# A helical minibinder against a Methylobacterium receiver domain

The target was a cyclic-phosphate processing receiver domain-containing protein from Methylobacterium, possibly one domain of a longer chain.

Target sequence: MSYRLFLDDERDPPSEGDWDVVRSLEAAQAVVLLRGMPAFVSFDHDLGADDDGKPLATGADFAHWLGGFVLDNGLSLNGFTWSVHSQNPIGAANIDGYLRNLVEWLDRGAR

Starting minibinder, 93 residues: SEEERRARARKMAAFVVRQASRSPDFREDLLALVEALIEALRKNPERFSAIIKLGESLASAIKEGSESEEELLERFAKFLEGILEANLEAEAQ

In silico complex, binder last:
């Protein structure tokens, strides 16, 4: 069954619909590995810091991981969509730009 | 086919293992991913009890520090292959 993934270290998704909520890069990766590619991901960029104040991995790291996973394994992004709900405009542009380029690359290769 | 699903699971696991092996904080990052996988599996503990035990044993080995990176990566690959095979079987049904 298809599912929607919401990646955010603090906030909950805005709708009452079914979401898998993940609070870290590793949790997002785990859900994908266990359940397969989601139909939709809503990305935050900034996912917090560890106890020493060192920034943790970001939503961009997850987007890049997904892209590598899809490309290395010859998977399809048919039906996959996303949004970026980050208030970090540079991070949001990086995520959105990467995913748009990935989809375009795969569409041209498939055609 | 079952053989195609196993081959795909191995290929997917190999990608994830390569990413883990490149981490500058290998043991810390591997442990974080293993624990995240265990937590996800525990949402269906009856289905995944054997895989969960493998993951818990691996997490303990990482914390103890008694096994080499190569040994840990081999155990991680088998743990992932089990998870990915279960996922690909569910897709086929």
């Amino acid at each position: 069954m298809s599912y929607r993934l919401f990646l955010d270290d603090e906030r909950d998704p805005p709708s009452e619909g079914d979401w898998d909520v993940v609070r870290s890069l590793e949790a997002a990766q785990a859900v994908v590995l266990l359940r397969g590619m989601p139909a939709f991901v809503s990305f935050d960029h900034d996912l917090g810091a560890d106890d020493d104040g060192k920034p943790l991995a970001t939503g961009a790291d997850f987007a890049h991981w997904l892209g590598g996973f899809v490309l290395d394994n010859g998977l399809s992004l048919n039906g996959f969509t996303w949004s970026v709900h980050s208030q970090n405009p540079i991070g949001a542009a990086n995520i959105d730009g990467y995913l748009r380029n990935l989809v375009e690359w795969l569409d041209r290769g498939a055609r | 086919s079952e053989e195609e699903r196993r081959a795909r699971a191995r290929k997917m696991a190999a990608f994830v293992v390569r990413q883990a092996s490149r981490s500058p904080d290998f043991r810390e990052d591997l442990l974080a991913l293993v624990e995240a996988l265990i937590e996800a599996l525990r949402k269906n503990p009856e289905r995944f009890s054997a895989i969960i035990k493998l993951g818990e044993s691996l997490a303990s080995a990482i914390k103890e520090g008694s096994e080499s990176e190569e040994e840990l990566l081999e155990r991680f690959a088998k743990f992932l292959e089990g998870i990915l095979e279960a996922n690909l079987e569910a897709e086929a049904q």

The site lay mainly on two target helices. One presented Glu26, Gln29 and a nonpolar patch of Ala30, Leu33 and Leu34. The other offered Trp65, Gly68 and Phe69 next to the polar Asp72 and Asn73, with Leu75 in the following loop. The binder's helix 1 lay mostly against this second surface, while its helices 2, 3 and 4 met the first.

Every structure and binding effect described here was predicted by computation, not measured. Each mutant carried one substitution and was compared with the parent sequence, meaning the best design up to that point.

## Along the target's Glu26 and Leu34

The first mutant changed binder alanine 36 to leucine in helix 2, where the alanine packed against the target's Glu26. The predicted effect was strongly negative. No reliable binding arrangement emerged, so there were no new contacts to inspect. The helices may have sat too close here to admit a branched side chain.

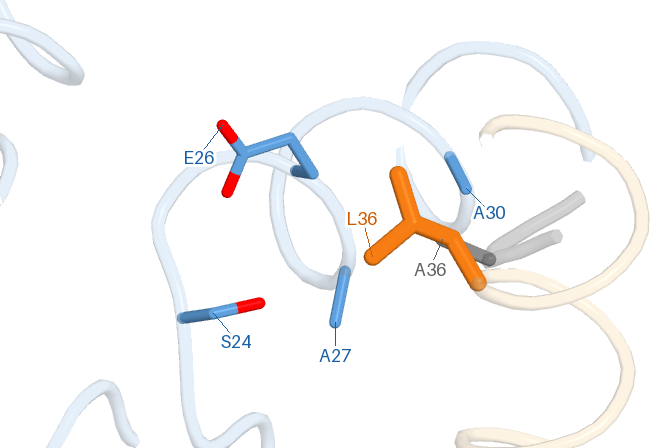
Binder alanine 36 to leucine near target Ser24, Glu26, Ala27 and Ala30, with the old side chain gray, the new one orange and target residues blue. Here and below, any dashes link polar atoms that lie close in one sampled model; the description keeps to bonds found in a majority of the models.

In helix 4, binder asparagine 87, which rested on the target's Leu34, was changed to histidine. The modelled interface deteriorated sharply, and the binder could not be placed with confidence. A rigid ring may have fitted the end of the target helix less well than a small amide.

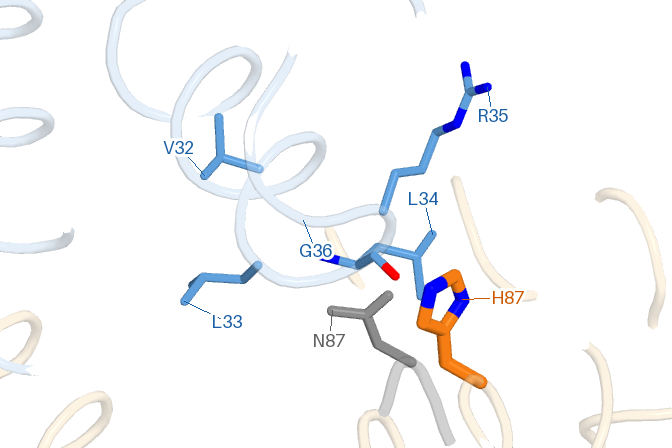
Binder asparagine 87 to histidine beside target Leu33, Leu34, Arg35 and Gly36.

## Helix 1 at the target's Asn73

Binder arginine 8, which only grazed the target's Asn73, was changed to alanine. This was predicted to diminish binding greatly, leaving no well-defined complex. So light a contact did not explain the loss, although the arginine's charge may have mattered near a surface bearing the target's Asp72.

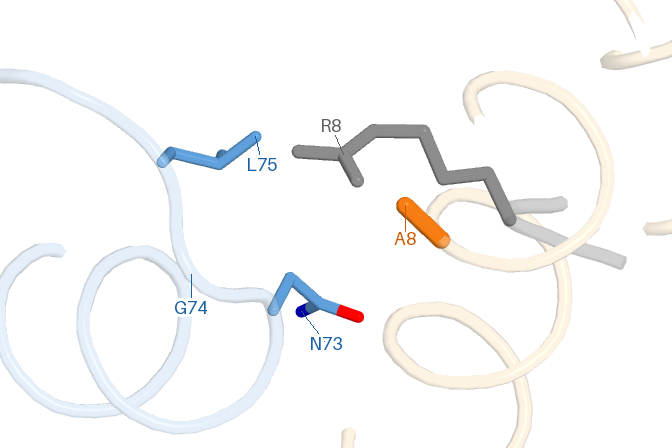
Binder arginine 8 to alanine near target Asn73, Gly74 and Leu75.

One turn along, binder methionine 12 was changed to asparagine. The methionine lay against the target's Phe69, Asn73 and Leu75, and its backbone hydrogen-bonded to that Asn73. The substitution was expected to reduce affinity. The asparagine made a hydrogen bond to target Asn73 but lost the packing, and a salt bridge between binder Asp25 and target Lys54 also disappeared. A polar bond was apparently poor compensation for covering nonpolar surface.

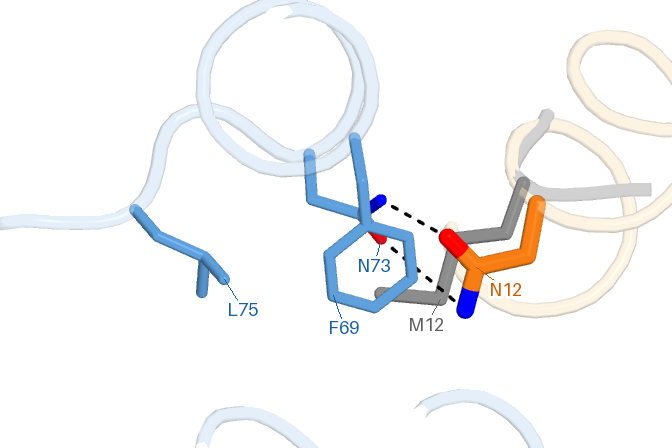
Binder methionine 12 to asparagine with target Phe69, Asn73 and Leu75.

## The start of helix 2 and its preceding loop

The next substitution was binder alanine 32 to valine, at another helix 2 position touching the target's Glu26. Its predicted effect was heavily negative, and the model settled on no trustworthy placement. Valine, which branches close to the backbone, is less comfortable in a helix than alanine and offers nothing to a carboxylate. Either could have contributed.

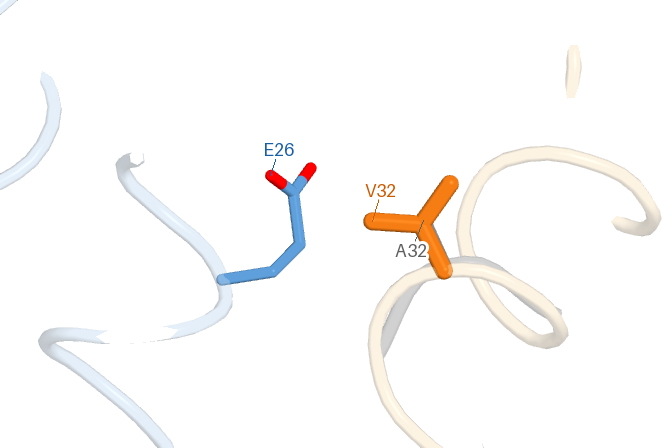
Binder alanine 32 to valine opposite target Glu26.

Binder aspartate 25, the loop residue paired with the target's Lys54, was changed to glutamine. A large reduction in affinity was expected, and the docking became uncertain. A neutral amide cannot form that salt bridge. Aspartate also often stabilizes turns and helix starts, so the cost may have been partly to the binder's own shape.

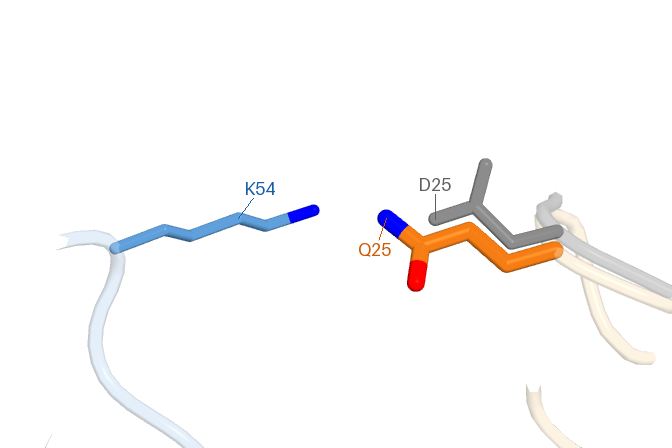
Binder aspartate 25 to glutamine near target Lys54.

Another mutant took binder alanine 32 to leucine, again at the contact with target Glu26. The modelled interface deteriorated severely, with no dependable bound structure. Leucine suits helices well, so helix preference could not explain both this result and the valine's. More plausibly, purely hydrophobic bulk was unwelcome beside an acid.

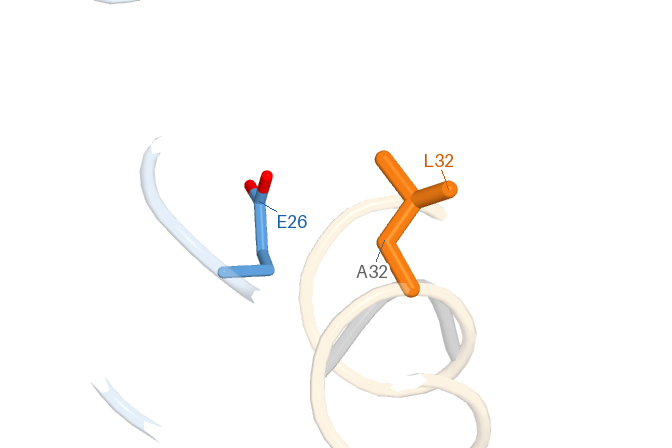
Binder alanine 32 to leucine opposite target Glu26.

## Helix 1 around the target's Asp72

Binder phenylalanine 15 was changed to glutamate. Its ring had spread over the target's Trp65, Gly68, Phe69 and Asp72. The substitution was predicted to diminish binding drastically, and no convincing complex formed in the model. It removed an aromatic surface from an aromatic patch and introduced a negative charge near target Asp72, both likely penalties.

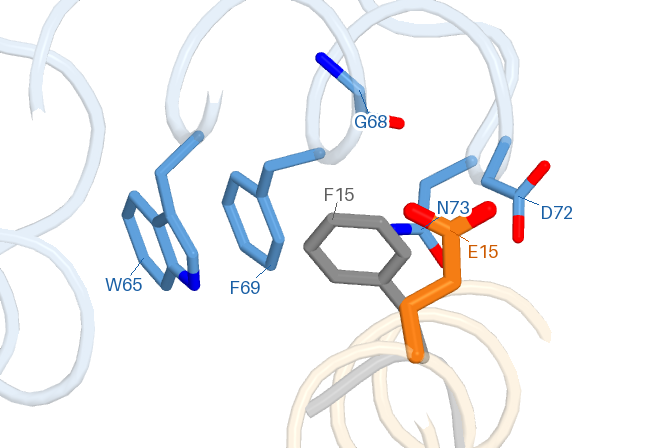
Binder phenylalanine 15 to glutamate among target Trp65, Gly68, Phe69 and Asp72.

Binder arginine 8, with its marginal contact to target Asn73, was then changed to leucine. The predicted effect was again very negative, and the binder's position remained unresolved. Since neither a small nor a larger nonpolar residue could stand in, charge or polarity seemed relevant, though the contacts did not establish why.

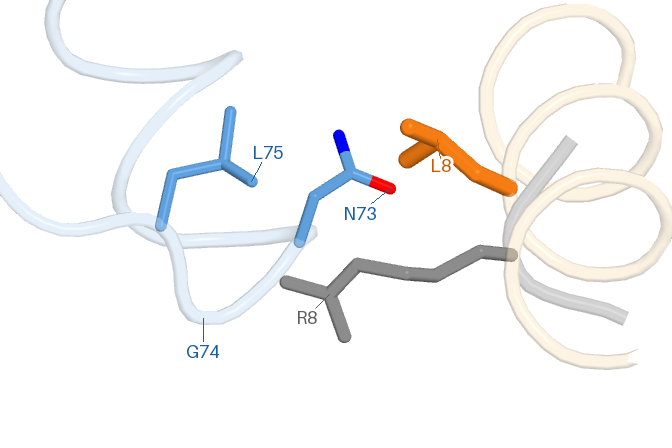
Binder arginine 8 to leucine near target Asn73, Gly74 and Leu75.

Binder lysine 11, which hydrogen-bonded to the backbone of the target's Asp72, was changed to aspartate. This was expected to reduce affinity substantially, and it yielded no credible binding geometry. Aspartate is short, cannot donate that bond when ionized, and would probably have been repelled by the target's acid. The starting design remained the parent sequence.

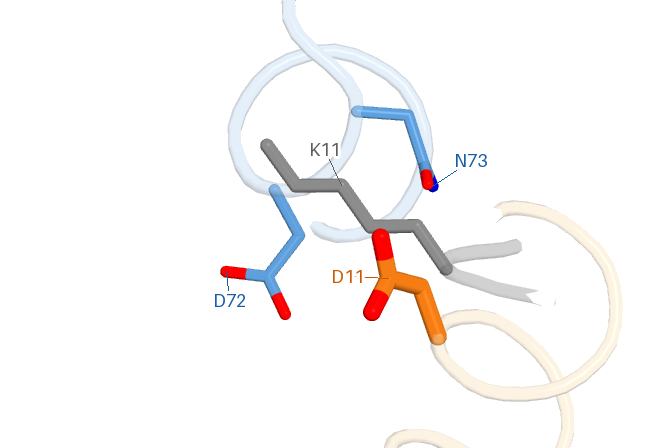
Binder lysine 11 to aspartate beside target Asp72 and Asn73.

## The face of helix 2

The following mutant changed binder alanine 32 to lysine, replacing the methyl group that touched target Glu26. It was predicted to boost binding and became the parent sequence. The lysine still packed on target Glu26, while at the far end of the helix binder Asn87 gained a hydrogen bond to the backbone of target Leu33. No salt bridge was modelled for the lysine, but its charge may have eased the repulsion between binder Asp29 and target Glu26. A flexible, positive side chain could supply what valine and leucine had not.

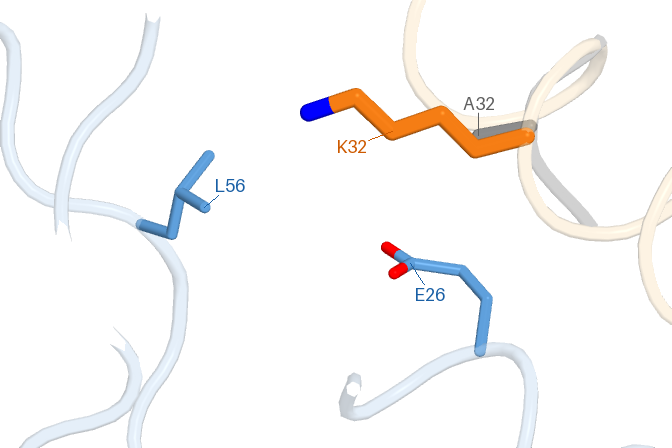
Binder alanine 32 to lysine with target Glu26 and Leu56.

With Lys32 in place, binder alanine 40 was changed to glutamate. The alanine had scarcely reached the target's Ala30 and Leu34. The predicted effect was negative. The glutamate packed against target Ala30 and Val31, but neither offered a partner for its charge, and the cost of drawing a carboxylate away from water probably outweighed the added contact.

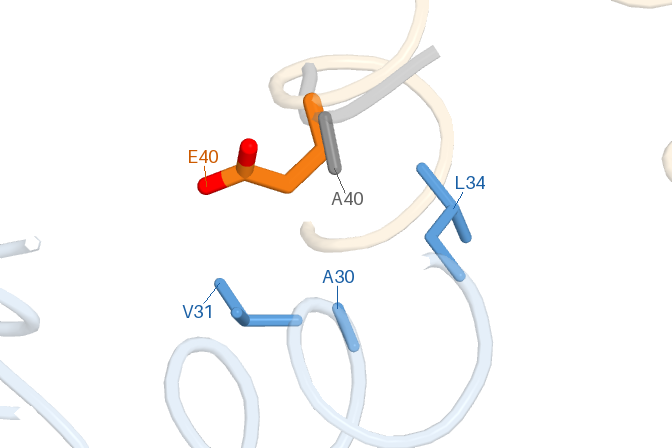
Binder alanine 40 to glutamate facing target Ala30, Val31 and Leu34.

Binder leucine 33, which leaned on the target's Glu26, was changed to tyrosine. The modelled interface deteriorated markedly. Yet the tyrosine touched the target's Glu26, Gln29 and Leu33 and hydrogen-bonded to that Gln29, and the bond from binder Lys11 to the target Asp72 backbone reappeared. These contacts did not account for the outcome. The large ring may have strained the packing between helices.

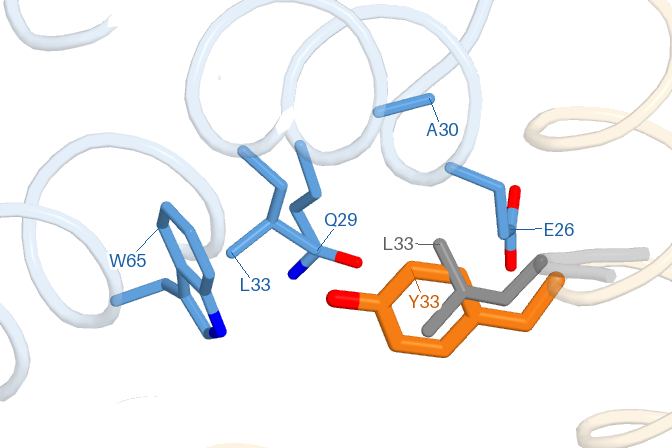
Binder leucine 33 to tyrosine among target Glu26, Gln29, Ala30, Leu33 and Trp65.

## The target's aromatic patch

Binder phenylalanine 15 was changed to tryptophan, at the position covering target Trp65, Gly68, Phe69 and Asp72. The substitution was expected to enhance affinity, and it joined Lys32 in the parent sequence. Tryptophan kept those packing partners and added a hydrogen bond to target Asp72. The indole seemed well matched, offering a broad face over the glycine, which has no side chain, and an NH donor at the polar edge. The predicted gain came even though binder Met12 lost its backbone bond to target Asn73 and its contact with target Leu75.

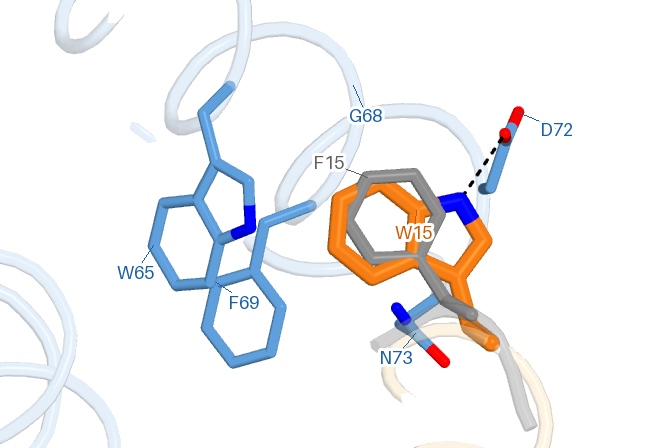
Binder phenylalanine 15 to tryptophan among target Trp65, Gly68, Phe69 and Asp72.

Binder methionine 12, now resting on target Phe69 and Asn73, was changed to glutamate. This was predicted to diminish binding steeply, and the complex could no longer be modelled with any certainty. Together with the asparagine mutant, it suggested that target Phe69 needed a nonpolar neighbour, with a negative charge especially hard to accommodate.

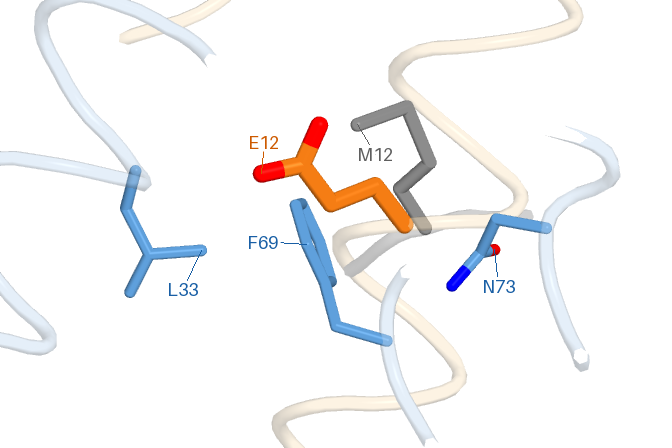
Binder methionine 12 to glutamate near target Leu33, Phe69 and Asn73.

## Around the target's Leu34

Binder asparagine 87 was changed to glutamine. In this parent sequence the asparagine packed on target Leu34 and hydrogen-bonded to the backbone of target Leu33. The predicted effect was essentially neutral, and Asn87 was kept. Glutamine gave up the bond but reached along the target's Leu34, Arg35 and Gly36, apparently an even trade. A flexible amide seemed easier to fit than histidine, though that had been tried on an earlier parent sequence.

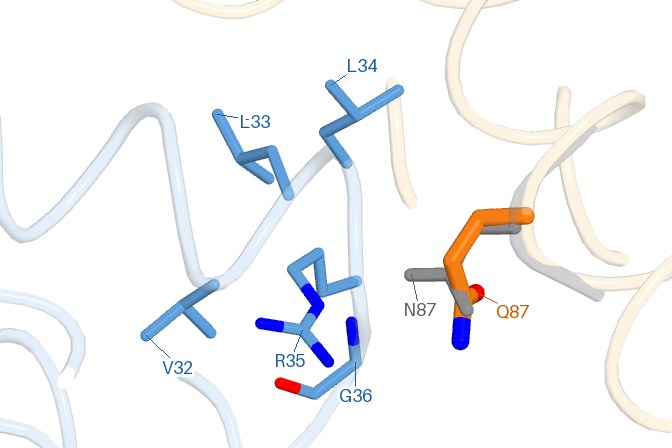
Binder asparagine 87 to glutamine beside target Leu33, Leu34, Arg35 and Gly36.

Binder alanine 40, only just in contact with target Ala30 and Leu34, was changed to leucine. Expected affinity stayed about the same, so the alanine remained. The leucine packed on the target's Ala30, Val31 and Leu34, and binder Leu33 gained a contact with target Ala30. There was evidently room here, which pointed to charge rather than size as glutamate's problem, but filling it brought no clear predicted benefit.

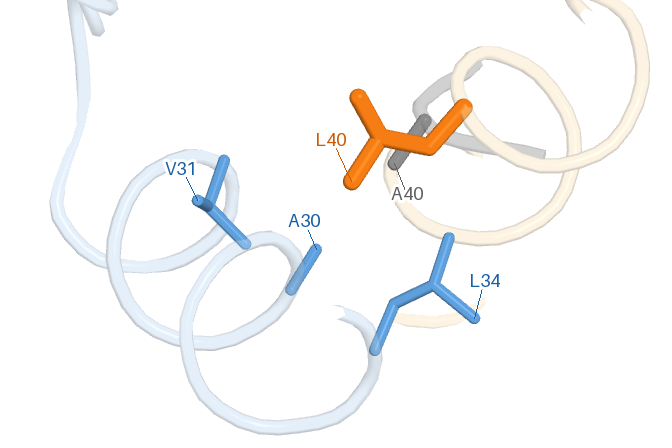
Binder alanine 40 to leucine facing target Ala30, Val31 and Leu34.

## What this target wants from a binder

The best design combined alanine 32 to lysine with phenylalanine 15 to tryptophan. Its modelled interface was much improved over the start and was predicted with confidence.

Final sequence: SEEERRARARKMAAWVVRQASRSPDFREDLLKLVEALIEALRKNPERFSAIIKLGESLASAIKEGSESEEELLERFAKFLEGILEANLEAEAQ

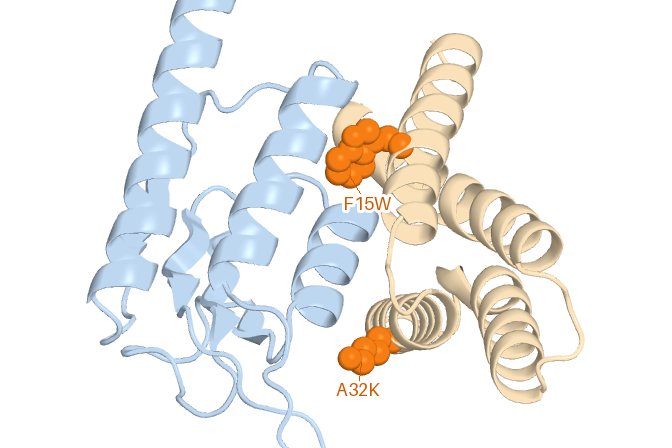
The whole final complex, with the target pale blue, the binder pale orange and the side chains that differ from the start as orange spheres.

The predictions favored a large aromatic at binder position 15, preferably tryptophan, to cover the target's Trp65, Gly68 and Phe69 and bond to its Asp72. Beside it, they preferred nonpolar methionine at position 12 to asparagine or glutamate. Opposite target Glu26, they favored lysine at binder position 32, a small alanine at 36, and leucine over tyrosine at 33.

The target's Leu33 and Leu34 were covered by the binder's Val16, Leu37, Leu41, Phe48, Ile83 and Leu84, a hydrophobic set that was never varied. At its edge, binder position 87 accepted either amide, and position 40 accepted alanine or leucine. The predictions also favored keeping binder Arg8, Lys11 and Asp25, although none made a notable contact in the final model.

The features they disfavored were acids at binder positions 11, 12, 15 and 40, added hydrophobic bulk facing target Glu26, and histidine at binder position 87. Extra contacts alone did not improve the predictions, which favored side chains whose charge and shape suited the target surface beneath them.